# Substitutions in a minibinder against a bacterial DUF433 domain-containing protein

Target, a DUF433 domain-containing protein: MPTVKGLKHPYIIKKKGVQGGRPVIAGTRIPVSTVIFWYKAGKEIYEILDMYPQLNPSQIHDALSYYYDHKEEMEEEIVLMQNENLWQKRYPSGKGVARTAER

Starting minibinder, 85 residues: SPVAEFVKFIINFLREAFEKLKNMDPETAERILTKIIKYVSIFIDEEFPPEEDDEEDNPEVDFLYDFLIPLALKFIKLIKKKKKQ

Structure prediction before any mutation:
């Protein structure tokens, strides 16, 4: 059977209600981009497993494979994840003024 | 919401922990940070299992993953700066 594409990334899913539909490792809320972030920061596979012990090496390698197949999308996610202004705006330090629900 | 207040509490706890970690020796601080990440990720999956919560989005919980990464990045850069040769 030459349909490698049919089994491509068997541990990666997009699920409504988990990470807004971003690619995650199946059975977890861990985004692929989180694994890629640590990998690009120089962490070895065993170090990533130490931080996320619910994962196994096959899942991490699948996340890497997914990253290279979807590199442009994943790089955009990683840039957004590192944007301190987004999370500082949402959870301001030392100023606990709750915004009213304006909807 | 109770979930949003819980996430806010965790974020503030992590900010305070970061302030303490940056004054420690870098190797010890990195080990503690790794344990914090480990326990937060386990806690999230246990309290908000993706199979049971797939009908409603929990963006506050998922945002916590995004918050941990910029914090860890700042800390890793600080540690590498202190260990620079």
């Amino acid at each position: 059977m030459p349909t490698v594409k049919g089994l491509k990334h068997p541990y990666i899913i997009k699920k409504k209600g988990v990470q807004g539909g971003r690619p995650v490792i199946a059975g977890t809320r861990i985004p692929v981009s989180t694994v890629i972030f640590w990998y690009k920061a120089g962490k070895e596979i065993y170090e990533i497993l130490d931080m996320y012990p619910q994962l196994n090496p096959s899942q991490i390698h699948d996340a890497l494979s997914y990253y290279y197949d979807h590199k442009e999308e994943m790089e955009e996610e990683i840039v957004l994840m590192q944007n301190e202004n987004l999370w500082q705006k949402r959870y301001p330090s030392g100023k606990g003024v709750a915004r009213t629900a304006e909807r | 919401s109770p979930v949003a207040e819980f996430v806010k509490f965790i974020i503030n706890f992590l900010r305070e922990a970061f302030e303490k970690l940056k004054n420690m020796d870098p190797e010890t601080a990195e080990r503690i940070l790794t344990k914090i990440i480990k326990y937060v990720s386990i806690f999230i999956d246990e309290e908000f299992p993706p199979e049971e919560d797939d009908e409603e989005d929990n963006p506050e919980v998922d945002f916590l993953y995004d918050f941990l990464i910029p914090l860890a990045l700042k800390f890793i850069k600080l540690i590498k700066k202190k260990k620079k040769q």

The target site combined hydrophobic patches around F37, W38, M51 and Y52 and around W87 and Y91 with polar loops carrying Q19, R22 and R29. The binder faced it with three helices and a loop. All structures were computer models, and all binding effects were predicted from them rather than measured.

Each trial was compared with the template, meaning the best design up to that point.

## Trial 1

The substitution P to L at position 70, in helix 3, was predicted to strengthen binding greatly. Proline had packed against target W87, and leucine kept that contact while also reaching Q82. Proline lacks the amide hydrogen that a helix needs, so leucine probably improved both the helix and its packing, although binder D45 lost its hydrogen bonds to the target. L70 was carried forward.

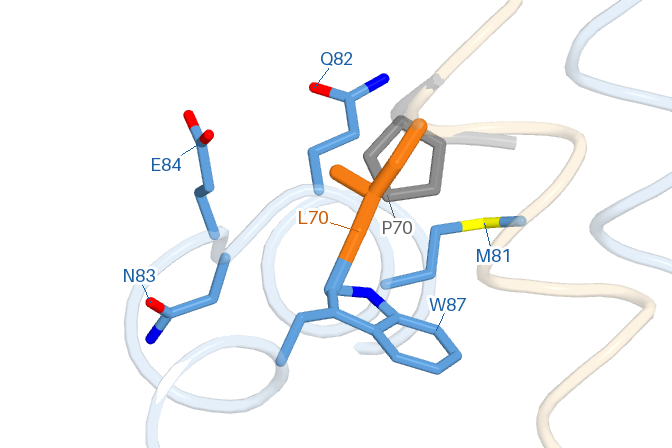
P to L at position 70 near target M81, Q82, N83, E84 and W87, with the old side chain gray, the new one orange and target residues blue. In every panel, a dashed line is a polar contact in that particular model; only those that persist from model to model count as bonds in the text.

## Trial 2

Y to W at position 65, in helix 3, underperformed in silico. Both rings lay against target R29, I30, P31 and Y52, so the contacts offered no clear explanation. The larger indole may have fitted this surface less comfortably. Y65 stayed.

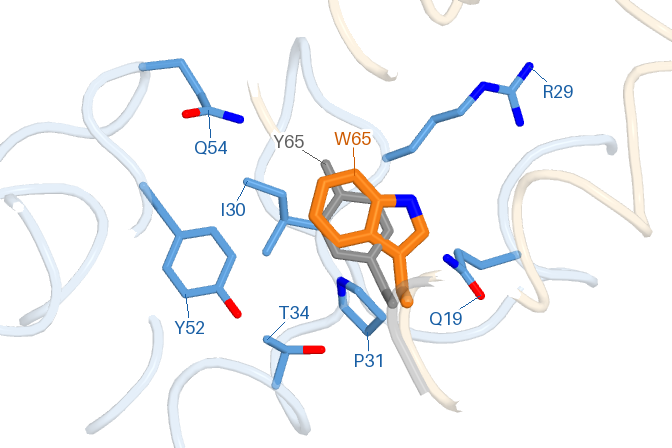
Y to W at position 65, with target residues including R29, I30, P31 and Y52.

## Trial 3

With T to A at position 34, in helix 2, the design was predicted to bind better. Alanine packed against target M51, just as threonine had. It favors helices more than the β-branched threonine does and places no hydroxyl beside the greasy methionine, either of which could explain the gain. A34 joined the template.

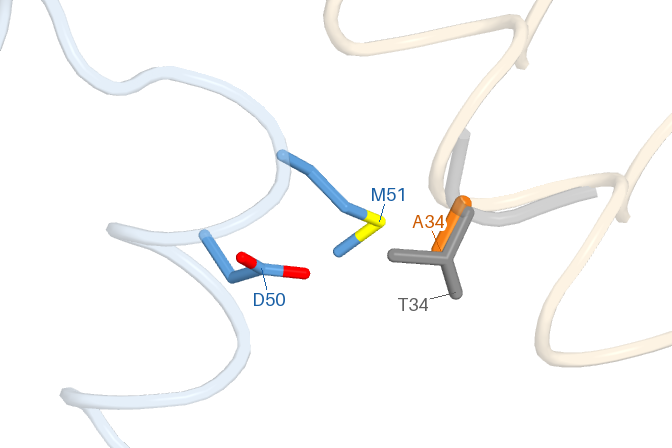
T to A at position 34, beside target D50 and M51.

## Trial 4

Y to W at position 65, now on the A34 template, was predicted to weaken binding. Tryptophan retained target I30, P31 and Y52 but lost R29. Binder F48 and S41 also lost backbone hydrogen bonds to target R29 and Q54, respectively, suggesting that the bulkier ring disturbed its surroundings. The template was unchanged.

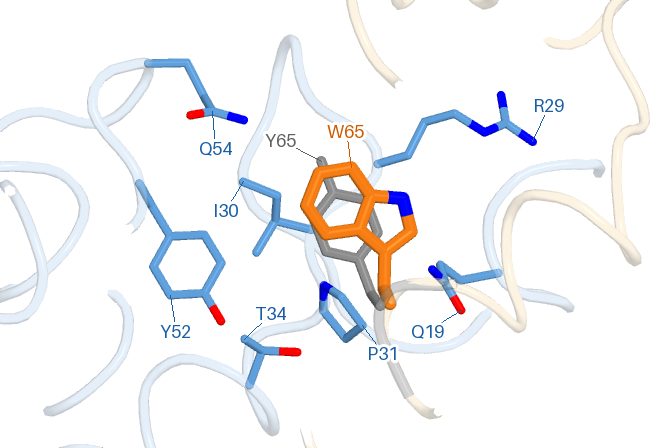
Y to W at position 65, near target R29, I30, P31, Y52 and Q54.

## Trial 5

R to I at position 15, D to H at position 45 and F to M at position 63, one in each helix, together outperformed the template in silico.

Arginine had hydrogen-bonded to the backbone of target Y91 and P92 and packed on Y91 and S93, whereas isoleucine rested on T100. Histidine lay against target Q54, as aspartate had. Methionine preserved phenylalanine's packing on target W87, R90 and Y91 and added a backbone hydrogen bond to W87. Elsewhere, binder I11 reached target W87, and binder K38 formed a salt bridge with target D50.

A flexible methionine may have let the binder settle closer around the target's aromatic rings, but no substitution could be credited alone. All three were kept.

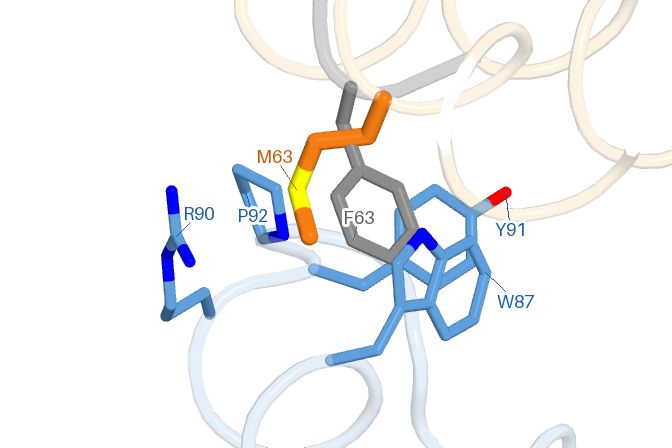
F to M at position 63, with target W87, R90, Y91 and P92.

## Trial 6

The combination of I to V at position 37, D to S at position 57 and E to G at position 60 was predicted to bind worse. In helix 2, the shorter valine still met target M51 and Y52 but no longer W38. Loop position 57 made only glancing contact with either side chain. In helix 3, glycine traded glutamate's packing on target Y91 and P92 for a backbone hydrogen bond to Y91. Reduced packing and glycine's poor helix propensity were plausible causes that could not be separated. None was retained.

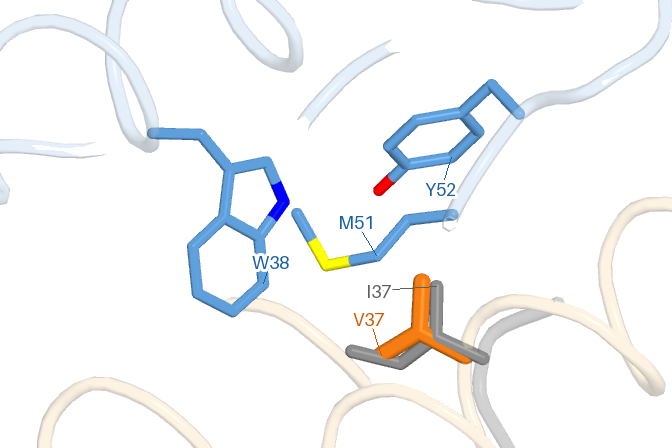
I to V at position 37, facing target W38, M51 and Y52.

## Trial 7

I to P at position 15 was predicted to be damaging. Isoleucine had touched target T100, while proline found no consistent partner and probably strained helix 1 as well. The template kept I15.

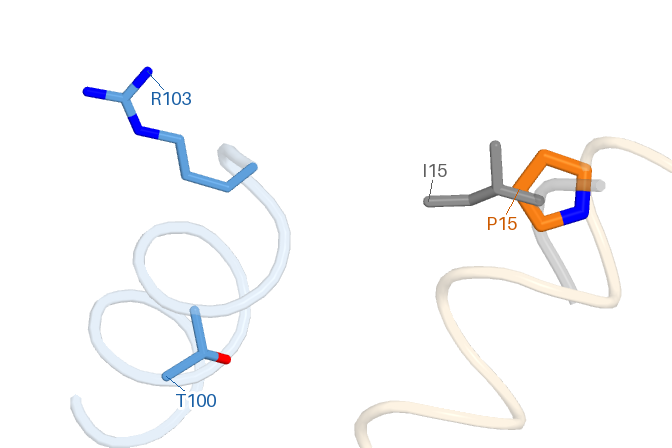
I to P at position 15, near target T100 and R103.

## Trial 8

The design with D to K at position 66, in helix 3, underperformed in silico. Aspartate had formed a salt bridge with target R22. Lysine instead hydrogen-bonded to the backbone of target L80 and packed on M81 and L86, while binder D62 and M63 lost backbone hydrogen bonds. The new contacts apparently could not replace the charge pair, so D66 remained.

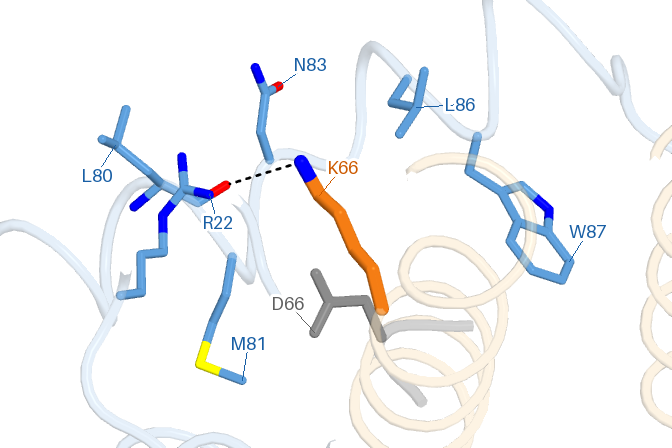
D to K at position 66, with target residues including R22, L80, M81 and L86.

## Trial 9

Weaker binding was predicted for F to W at position 67, in helix 3. Tryptophan kept phenylalanine's contact with target W87 and extended to V97 and A101. However, binder I11 came away from target W87 and Y91, and binder M63 lost its hydrogen bond to W87. The added bulk may have displaced these neighbors. F67 was retained.

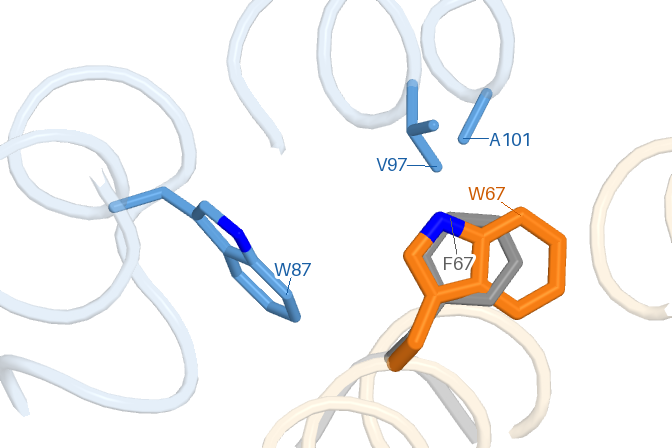
F to W at position 67, alongside target W87, V97 and A101.

## Trial 10

I to M at position 69, in helix 3, was predicted to bind worse. Methionine added target T34 to isoleucine's partners F37, W38 and M81, but binder I11 and M63 lost the same contacts as in trial 9. The more rigid isoleucine perhaps filled this hydrophobic pocket at a lower entropic cost, and it stayed.

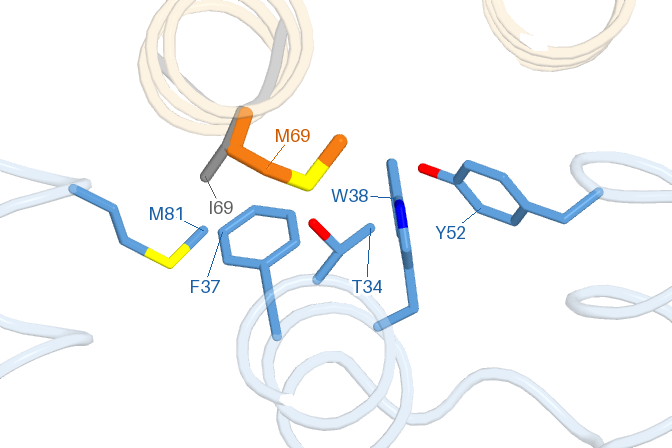
I to M at position 69, among target T34, F37, W38, Y52 and M81.

## Trial 11

A to V at position 72, also in helix 3, underperformed the template in silico. Both side chains touched target F37 and W38, and valine's branching may have crowded these rings. The I11 and M63 contacts disappeared again. Their loss after such different substitutions suggested that they were fragile, and not necessarily the cause. A72 was kept.

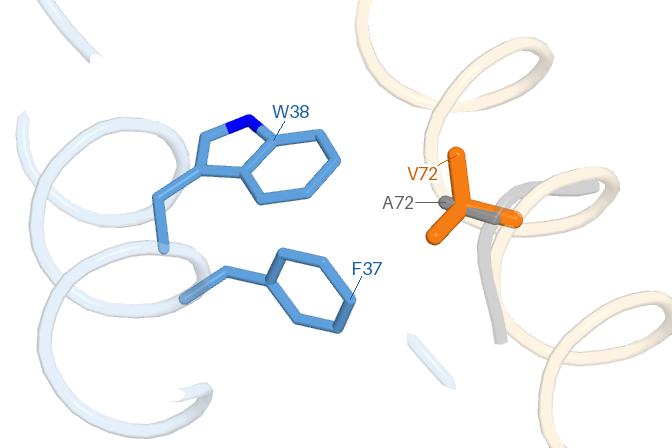
A to V at position 72, against target F37 and W38.

## Trial 12

D to N at position 62, in helix 3, was predicted to weaken binding. Asparagine still packed on target Q19 and hydrogen-bonded to its backbone, but lost aspartate's packing and salt bridge with R29. New hydrogen bonds from binder D57 and D66 did not appear to compensate. Since the two side chains are nearly the same shape, the missing charge was the likeliest cause. D62 stayed.

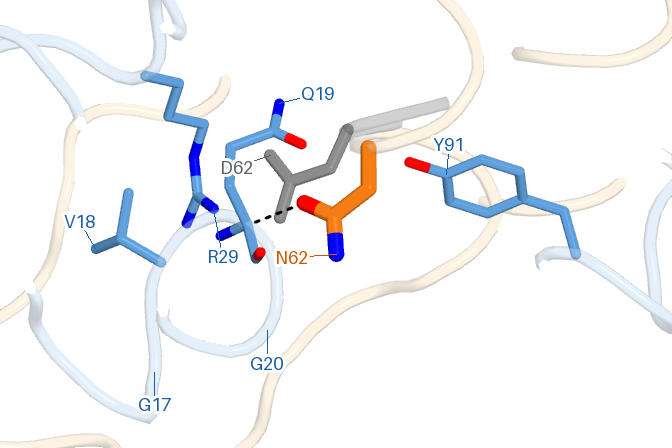
D to N at position 62, with target residues including Q19, G20 and R29.

## Trial 13

For D to L at position 66, the predicted effect was damaging. Leucine packed on target M81 but, like lysine, gave up the salt bridge with R22. That shared loss pointed to a preference for negative charge here, and the template kept D66.

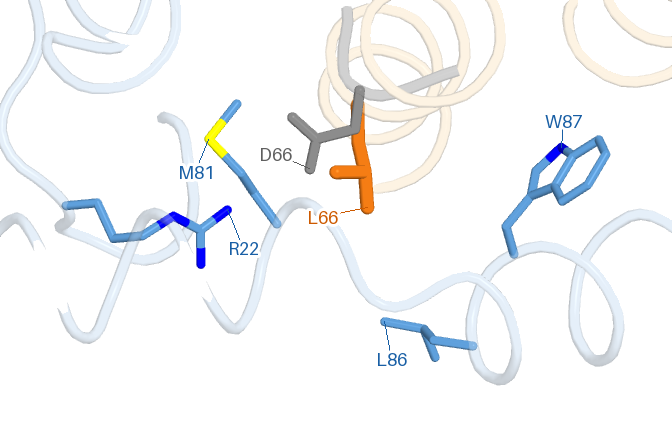
D to L at position 66, near target R22, M81, L86 and W87.

## Trial 14

K to Y at position 38, P to Y at position 49 and D to Q at position 62 were together predicted to bind far worse. The variant could not be placed reliably on the target, so its contacts were unknown. In the template, K38 in helix 2 had paired with target D50 and packed on M51 and P53, loop residue P49 had only grazed target R29, and D62 had engaged Q19 and R29. Removing both charges may have contributed, though no single substitution could be blamed. All were discarded.

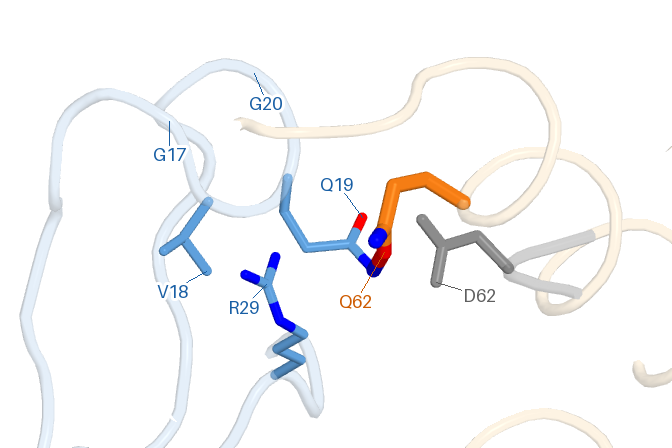
D to Q at position 62, with target G17, V18, Q19, G20 and R29.

## Trial 15

Y to W at position 65, on the template from trial 5, underperformed in silico. Tryptophan met the same target residues as tyrosine, R29, I30, P31 and Y52, leaving the result unexplained by contacts. Its consistency across templates suggested a poorer fit for the larger ring. Y65 remained.

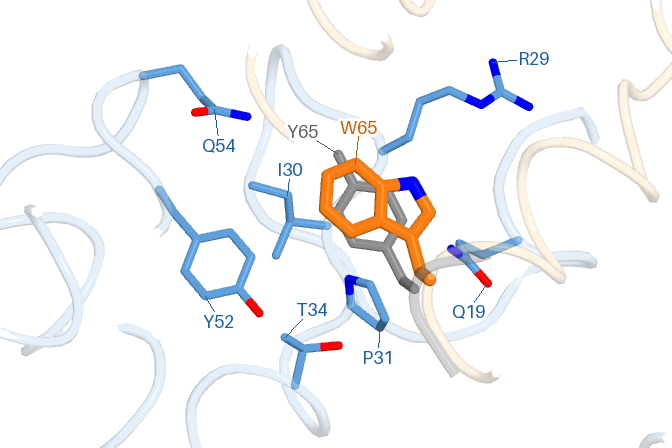
Y to W at position 65, beside target Q19, R29, I30, P31 and Y52.

## Trial 16

I to P at position 37 was predicted to weaken binding. Proline retained isoleucine's contacts with target W38, M51 and Y52, but binder E30 lost its salt bridge to target K43, and binder I11 left target W87 and Y91. Despite new backbone hydrogen bonds from binder K38 and P50, proline probably distorted helix 2. I37 was kept.

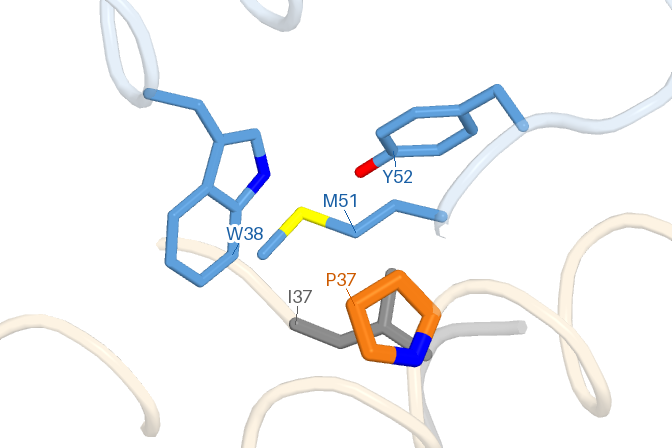
I to P at position 37, next to target W38, M51 and Y52.

## The best design and what the target wants

The best design came from trial 5 and was predicted to bind far better than the start, with a confidently modelled interface. It carried I15, A34, H45, M63 and L70.

Final sequence: SPVAEFVKFIINFLIEAFEKLKNMDPETAERILAKIIKYVSIFIHEEFPPEEDDEEDNPEVDMLYDFLILLALKFIKLIKKKKKQ

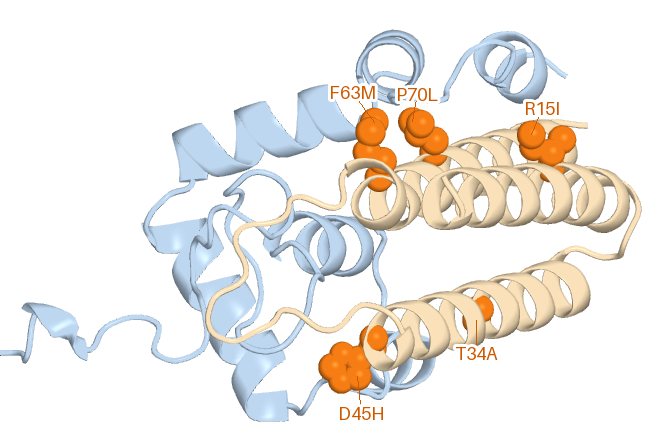
The final complex, with the target pale blue, the binder pale orange and side chains that differ from the start as orange spheres.

The predictions favored well-fitted hydrophobic side chains, especially along binder helix 3: leucine at 70 and phenylalanine at 67 against target W87, isoleucine at 69 and alanine at 72 against F37 and W38, and tyrosine at 65 over R29 to P31. In helix 2, they favored alanine at 34 and isoleucine at 37 beside target M51. Binder I15, H45 and M63 were supported only as a group.

At the polar loops, the predictions favored aspartates at binder positions 62 and 66, opposite target R29 and R22. They argued against removing those charges, placing proline within the helices, or swapping in the bulkier or longer side chains tried at 65, 67, 69 and 72, even when these reached more of the target.